The target is a putative GMP synthase.

Target sequence: MTSAPHTPELRSEHLVLSAYVASDEPDFVALFQDEAVGRWFGDGMQSAQEDRALFARLFSIVYAERRFPVWAVRHEGRYAGHAEIKPSPEAWLDGHEIVYGLSRSSWGLGLGTELARLLTDYGHRTLGLAEVHATVDSLNTPSVTVLKRLGYTQGREVREDDGRTTLQFTSRADGWPVPPA

Starting binder sequence: MWREWPTDPVRARARIRTESGEVRVLEGYYDRITRIAFILDGNIQYRQREELIGEVRFKNPDGEEIIILEVEVTE

This is the structural model for those sequences.
């Protein structure tokens, strides 16, 4: 009766990704209410109430309708961040994009690269995607560095009407490497 | 996930003015749900909220400032 989990558990050397449960709400809200993290997502920071509403829609829409996978990221058994791979909502970006963020306490440990690699591999191998995208603010240097390290190529630049520049990065399956030993 | 809204992009055309006063026409898209225009200029794209048309200065590929004056939906 039940098909395979839409948001399957994923594992890497240091990370465990699993579907959110309701009790994760405080960690989800705390992540995106941290300005160092939340500033880079969507149109920037939103209120805690708006973040709670977003979390509720994850269950009532995304999971209920099996739209795309969304993961709580754990490191050493503790909530460490957020990850998803989804059809792009941007009109100019055709395809699927990865979205991820790590709590500030998880920075500086190579986990951003490990997480982005895991999502990219899932997109190419499990979902069979020829292309996996990521859209990153040009000033978000750590994210740009991670994507370049993974072999993403930079494509179009977007000039935003608030003065920001957004970069599009793409990984192609035919160039996606097997992880080195 | 915070960009779950439906989208409805349609073809559009923009009139832009450069700093020198030259007017050019560029192709792009307008999203009828989000009310955002995406105007193509070589390897870059301007993202222009409809409510700010005529009010925002962008840098083009050559570093010159431009203003989007008008966006018109086409077929």
């Amino acid at each position: 009766m039940t098909s395979a989990p839409h948001t399957p558990e994923l594992r890497s050397e240091h990370l465990v990704l699993s579907a959110y449960v309701a009790s994760d709400e405080p960690d989800f809200v705390a992540l995106f209410q941290d300005e160092a993290v939340g500033r880079w997502f969507g149109d920037g920071m939103q209120s805690a109430q708006e973040d709670r509403a977003l979390f509720a829609r994850l269950f009532s829409i995304v999971y209920a309708e099996r739209r795309f996978p969304v993961w709580a990221v754990r490191h050493e058994g503790r909530y460490a961040g957020h990850a998803e791979i989804k059809p792009s909502p941007e009109a100019w970006l055709d395809g699927h994009e990865i979205v991820y963020g790590l709590s500030r306490s998880s920075w500086g440990l190579g986990l951003g690269t490990e997480l982005a690699r895991l999502l990219t591999d899932y997109g190419h191998r499990t979902l069979g995607l020829a292309e996996v995208h990521a859209t990153v603010d040009s000033l978000n240097t750590p994210s740009v560095t991670v994507l370049k390290r993974l072999g993403y190529t930079q494509g179009r630049e977007v000039r935003e009407d608030d003065g920001r520049t957004t970069l599009q990065f793409t990984s192609r399956a035919d160039g996606w490497p097997v992880p080195p030993a | 996930m915070w960009r779950e809204w439906p989208t409805d992009p349609v073809r559009a055309r923009a009139r832009i003015r450069t700093e020198s006063g030259e007017v050019r026409v560029l192709e792009g898209y307008y999203d009828r749900i989000t009310r955002i225009a995406f105007i193509l200029d070589g390897n870059i794209q301007y993202r222009q909220r409809e409510e700010l048309i005529g009010e925002v200065r962008f840098k083009n590929p050559d570093g010159e400032e431009i203003i989007i004056l008008e966006v018109e939906v086409t077929e």

All structures and binding outcomes described here are computed, not measured.

The first mutant carries Y46->L in strand 4 of the binder, and predicted binding is much weaker. Tyrosine lies against target R159, whereas with leucine the model cannot place the binder reliably. A flat ring may support the arginine better than a branched chain does. The starting design remains the template.

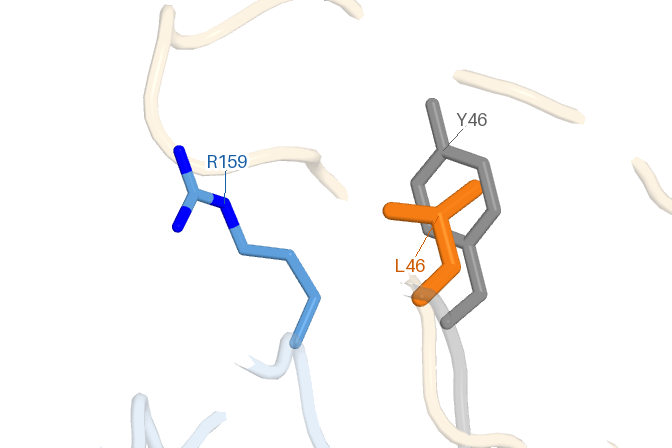
Y46->L near target R159, with the old side chain in gray, the new one in orange and the target in blue. Here and below, any dashes link polar atoms that lie close in one sampled model; the description keeps to bonds found in a majority of the models.

P6->E, in the binder's N-terminal loop, is predicted to stabilize the complex. Proline has no consistent partner, but glutamate touches target I61 and forms a salt bridge with R67. Binder R3 and W5 also gain contacts, so removing the rigid proline may help the loop settle. This mutant becomes the template.

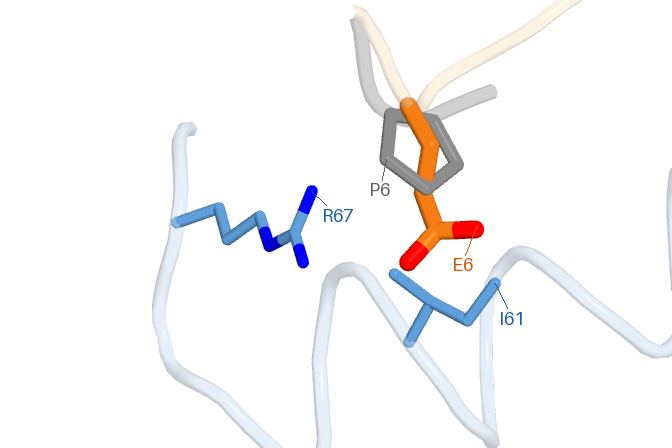
P6->E beside target I61 and R67.

With the loop replacement G42->Y, the design is far less likely to bind, by the model. Glycine's backbone hydrogen bond to target R156 disappears, and binder Y29 and L40 leave target W92. Despite some gains elsewhere, the loop probably needs glycine's small size or flexibility. The template keeps G42.

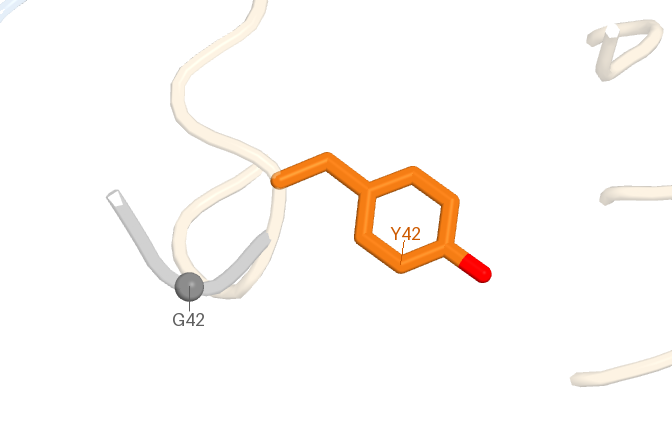
G42->Y in the binder.

Pairing W2->N in the N-terminal loop with I44->E in strand 4 leaves predicted binding about the same. Asparagine gives up packing against target F32, F41 and V99, while glutamate turns a contact with target R159 into a salt bridge. Backbone bonds to target E157 also go. Gains and losses may cancel, and neither replacement is kept.

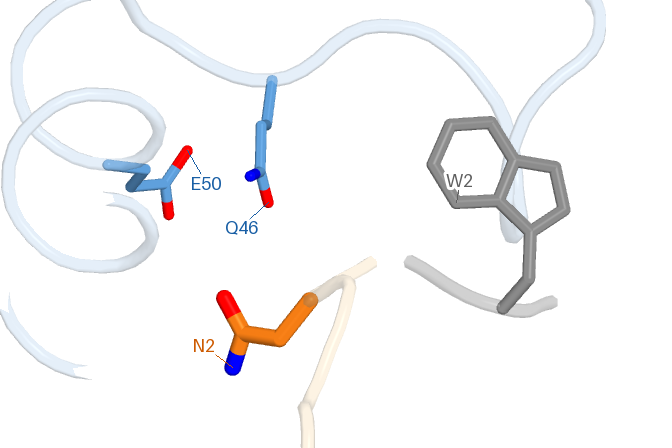
W2->N with target Q46 and E50.

Predicted binding is stronger when W2->S is combined with Q48->I in strand 4. Serine only grazes target G42 and K86, and binder R3 takes over tryptophan's contact with target F32. Isoleucine rests against target D161, which glutamine hardly reaches. Either a roomier loop or closer strand packing could be responsible, and both replacements enter the template.

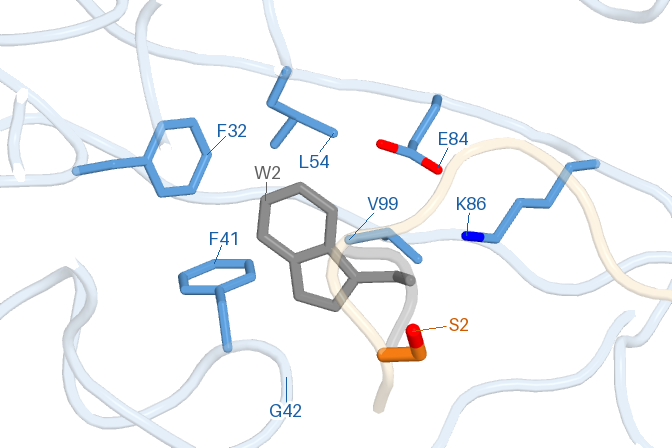
W2->S among target F32, F41, G42, K86 and V99.

Together, E6->G in the loop and I44->L in strand 4 are predicted to destabilize the complex. Glycine loses the contacts with target I61 and R67, while leucine retains target R159 and adds E157. The missing side chain at position 6 is a plausible cause, though the pairing leaves that open. The template stands.

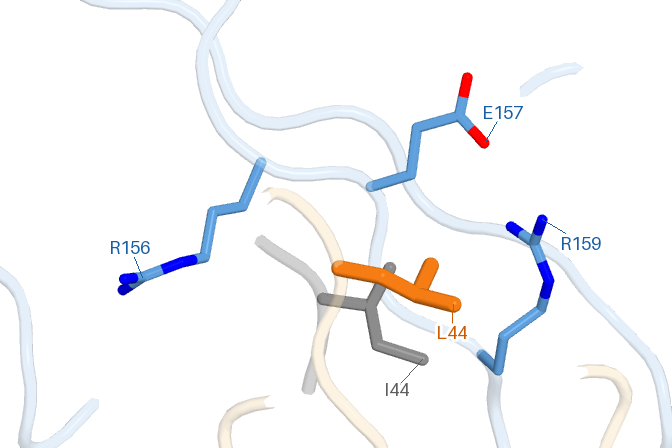
I44->L alongside target R156, E157 and R159.

K59->L, in strand 5, makes little difference to predicted binding. Both residues hydrogen-bond to target R159 through the binder's backbone, which probably explains why the side chain can change. Lysine stays.

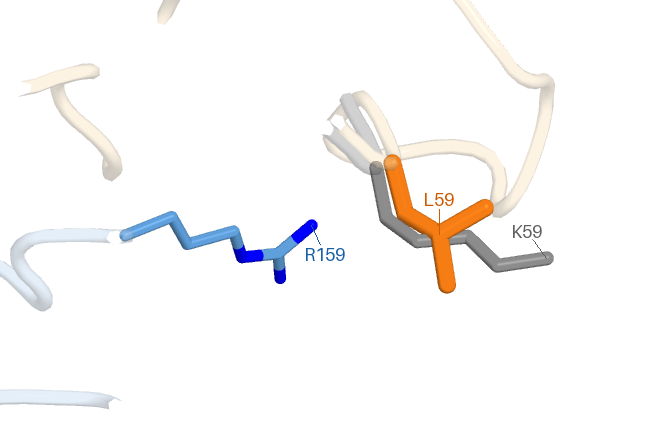
K59->L next to target R159.

The strand 2 mutant Y29->W is about as likely to bind as the template, by the model. Tyrosine touches target A91 and W92, and tryptophan touches only W92. The larger ring appears to add nothing and is not adopted.

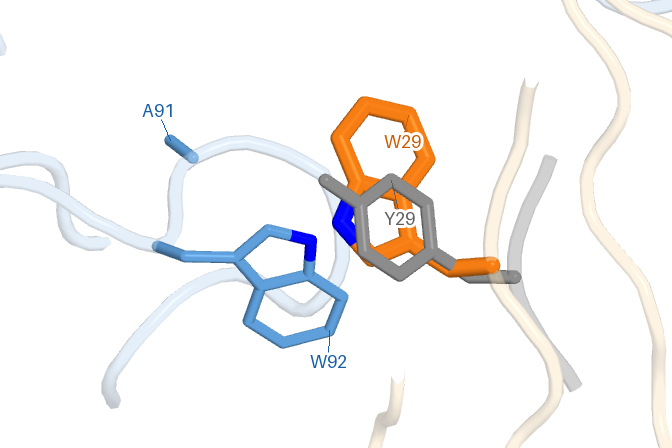
Y29->W facing target A91 and W92.

Two strand 4 replacements, I44->H and I48->N, make predicted binding much weaker. Histidine still meets target R159, but asparagine loses target D161. New backbone bonds link binder N43 to target R159 and binder Q45 to target D161, suggesting that the paired strands slip out of register. Neither replacement can be blamed alone, and both are dropped.

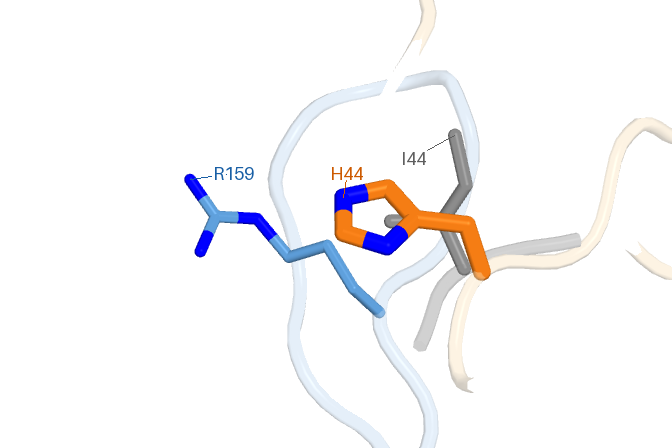
I44->H with target R159.

Predicted binding holds steady with W5->Y in the N-terminal loop. Tyrosine preserves packing against target L54, R57, L58, V62 and F68, but loses V70 and the hydrogen bond to the L54 backbone. A smaller ring seems adequate for this largely hydrophobic patch, perhaps helped by new contacts from binder M1 and S2. The template retains W5.

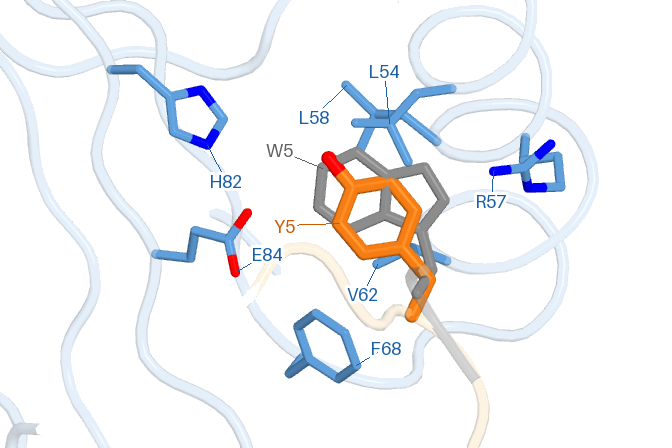
W5->Y amid target L54, R57, L58, V62 and F68.

Y29->F in strand 2, made alongside N60->D in strand 5, is predicted to leave the complex about as stable. Phenylalanine covers target A91 and W92 as tyrosine does, and position 60 keeps its backbone bond to target R159. The hydroxyl and side-chain amide both look dispensable. Neither replacement is carried forward.

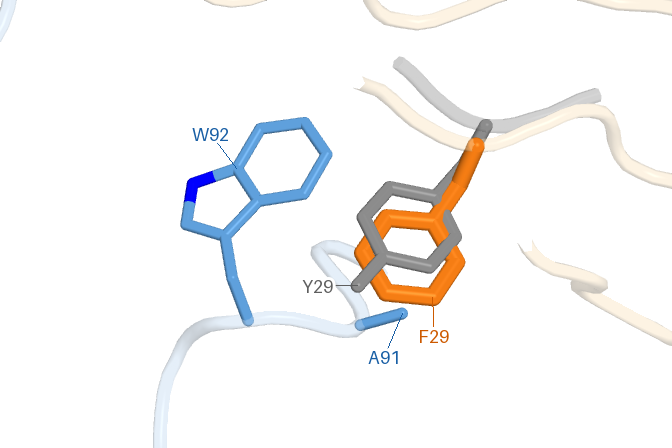
Y29->F beside target A91 and W92.

Q45->V, in strand 4, makes the design more likely to bind, by the model. Valine sacrifices a hydrogen bond to target E90 but keeps the packing against target W92, R156 and V158 and the backbone bonds to E157 and R159. Its hydrophobic, beta-branched side chain favors strands and may suit this spot better. Binder M1 and S2 gain contacts too, and V45 joins the template.

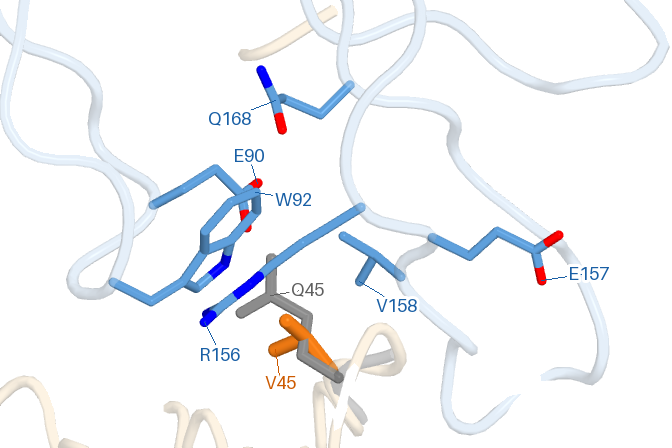
Q45->V surrounded by target E90, W92, R156, E157 and V158.

For R3->M in the N-terminal loop, predicted binding is essentially unchanged. Arginine forms a salt bridge with target D51 and hydrogen bonds to the backbone of G38 and G44. Methionine exchanges these for packing against target F28, F32 and H82, apparently an even trade. R3 remains.

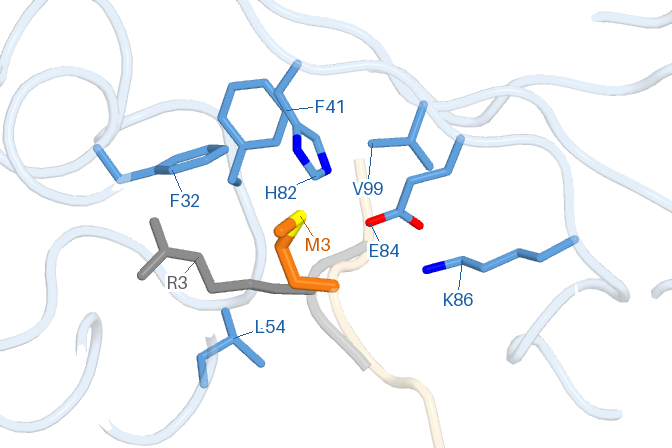
R3->M near target F32, F41, L54 and H82.

In the same loop, E6->L is predicted to neither stabilize nor destabilize the complex. Leucine loses the salt bridge to target R67 but still touches I61. Glutamate's advantage over proline may therefore owe more to packing or backbone freedom than to charge. The template keeps E6.

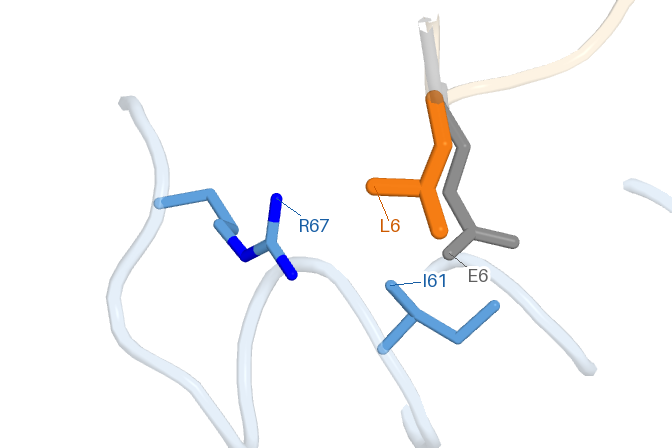
E6->L with target I61 and R67.

Combining E6->I in the loop with Y29->V in strand 2 gives weaker predicted binding. Isoleucine, like leucine, keeps target I61 and loses R67. Valine reaches target A91 but not W92, and binder M1 loses its packing as well. Since leucine is tolerated at 6, the missing ring at 29 is a reasonable suspect, although it is not tested alone. Both are set aside.

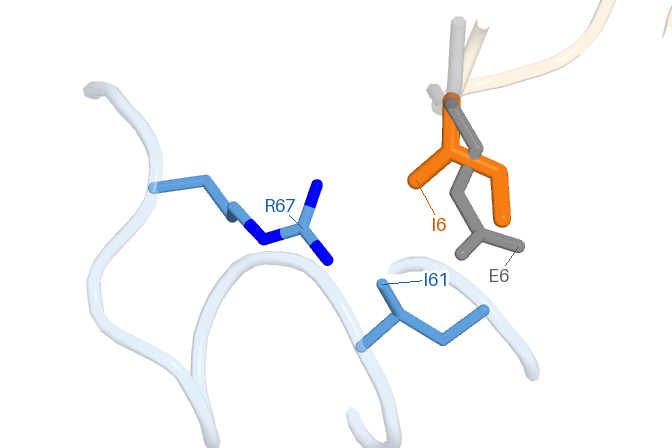
E6->I next to target I61 and R67.

The strand 4 mutant R47->K is no more or less likely to bind, by the model. Salt bridges with target D43 and E160 give way to one with E90, while backbone bonds to target R159 and D161 persist. Either positive side chain seems able to find an acidic partner. Arginine is retained.

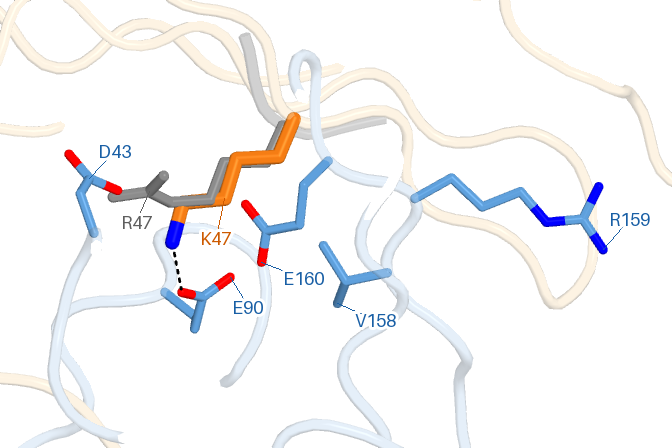
R47->K among target D43, E90, V158, R159 and E160.

At the binder's N-terminus, M1->Y yields similar predicted binding. Methionine pairs its backbone with target W40 and G42 and lies against F41, V99 and Y100. Tyrosine keeps target F41 but pairs with T135 instead, an arrangement that appears to serve equally well. The template is unaltered.

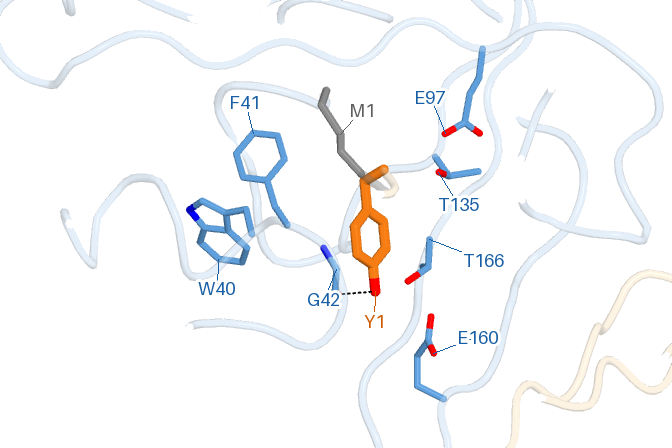
M1->Y near target W40, F41, G42 and T135.

The loop replacement W5->I has no clear effect on predicted binding. Isoleucine holds target L54, R57 and V62 and adds I61, but loses L58, F68, V70, E84 and the hydrogen bond to L54. The contacts do not explain why this costs so little. W5 stays.

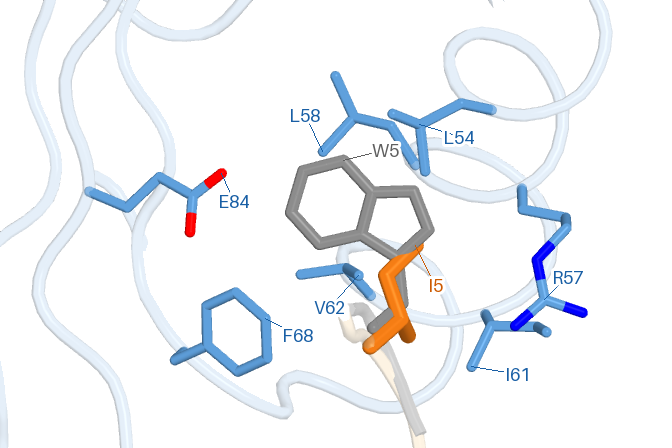
W5->I with target L54, R57, L58, I61, V62 and F68.

The best design carries W2->S, P6->E, Q45->V and Q48->I, and its predicted binding is much stronger than that of the start, with a confidently modelled interface.

Final binder sequence: MSREWETDPVRARARIRTESGEVRVLEGYYDRITRIAFILDGNIVYRIREELIGEVRFKNPDGEEIIILEVEVTE

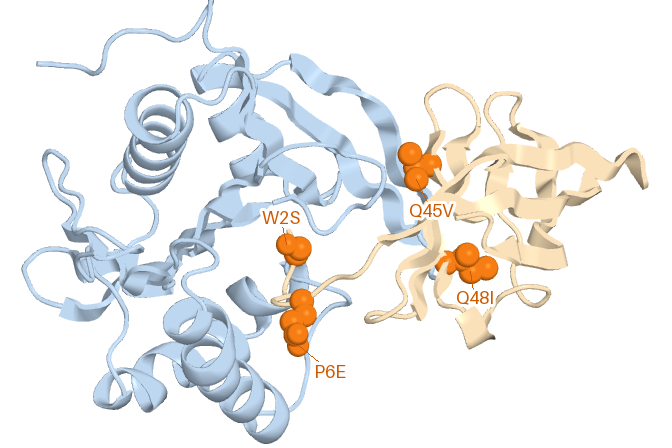
The final complex, with the target in pale blue, the binder in pale orange and side chains that differ from the start as orange spheres.

Against this target, the predictions favor a binder whose strand 4 pairs its backbone with target E157, R159 and D161. Along that strand they prefer valine to glutamine at 45 and tyrosine to leucine at 46, and they accept arginine or lysine at 47. Isoleucine at 48 is favored in company with serine at 2. Beside the strand, binder Y29, F38 and L40 gather around target W92, and each aromatic residue tried at 29 is tolerated.

The binder's N-terminal loop provides a second, more forgiving grip. The model accepts methionine or tyrosine at 1, a long charged or nonpolar side chain at 3 and a hydrophobic one at 5, and it favors a residue at 6 that reaches target I61. The predictions argue against proline at 6, bulk in place of G42 and loss of the ring at 46. With less certainty, because the evidence comes from paired replacements, they also disfavor glycine at 6, a small side chain at 29, and histidine at 44 together with asparagine at 48.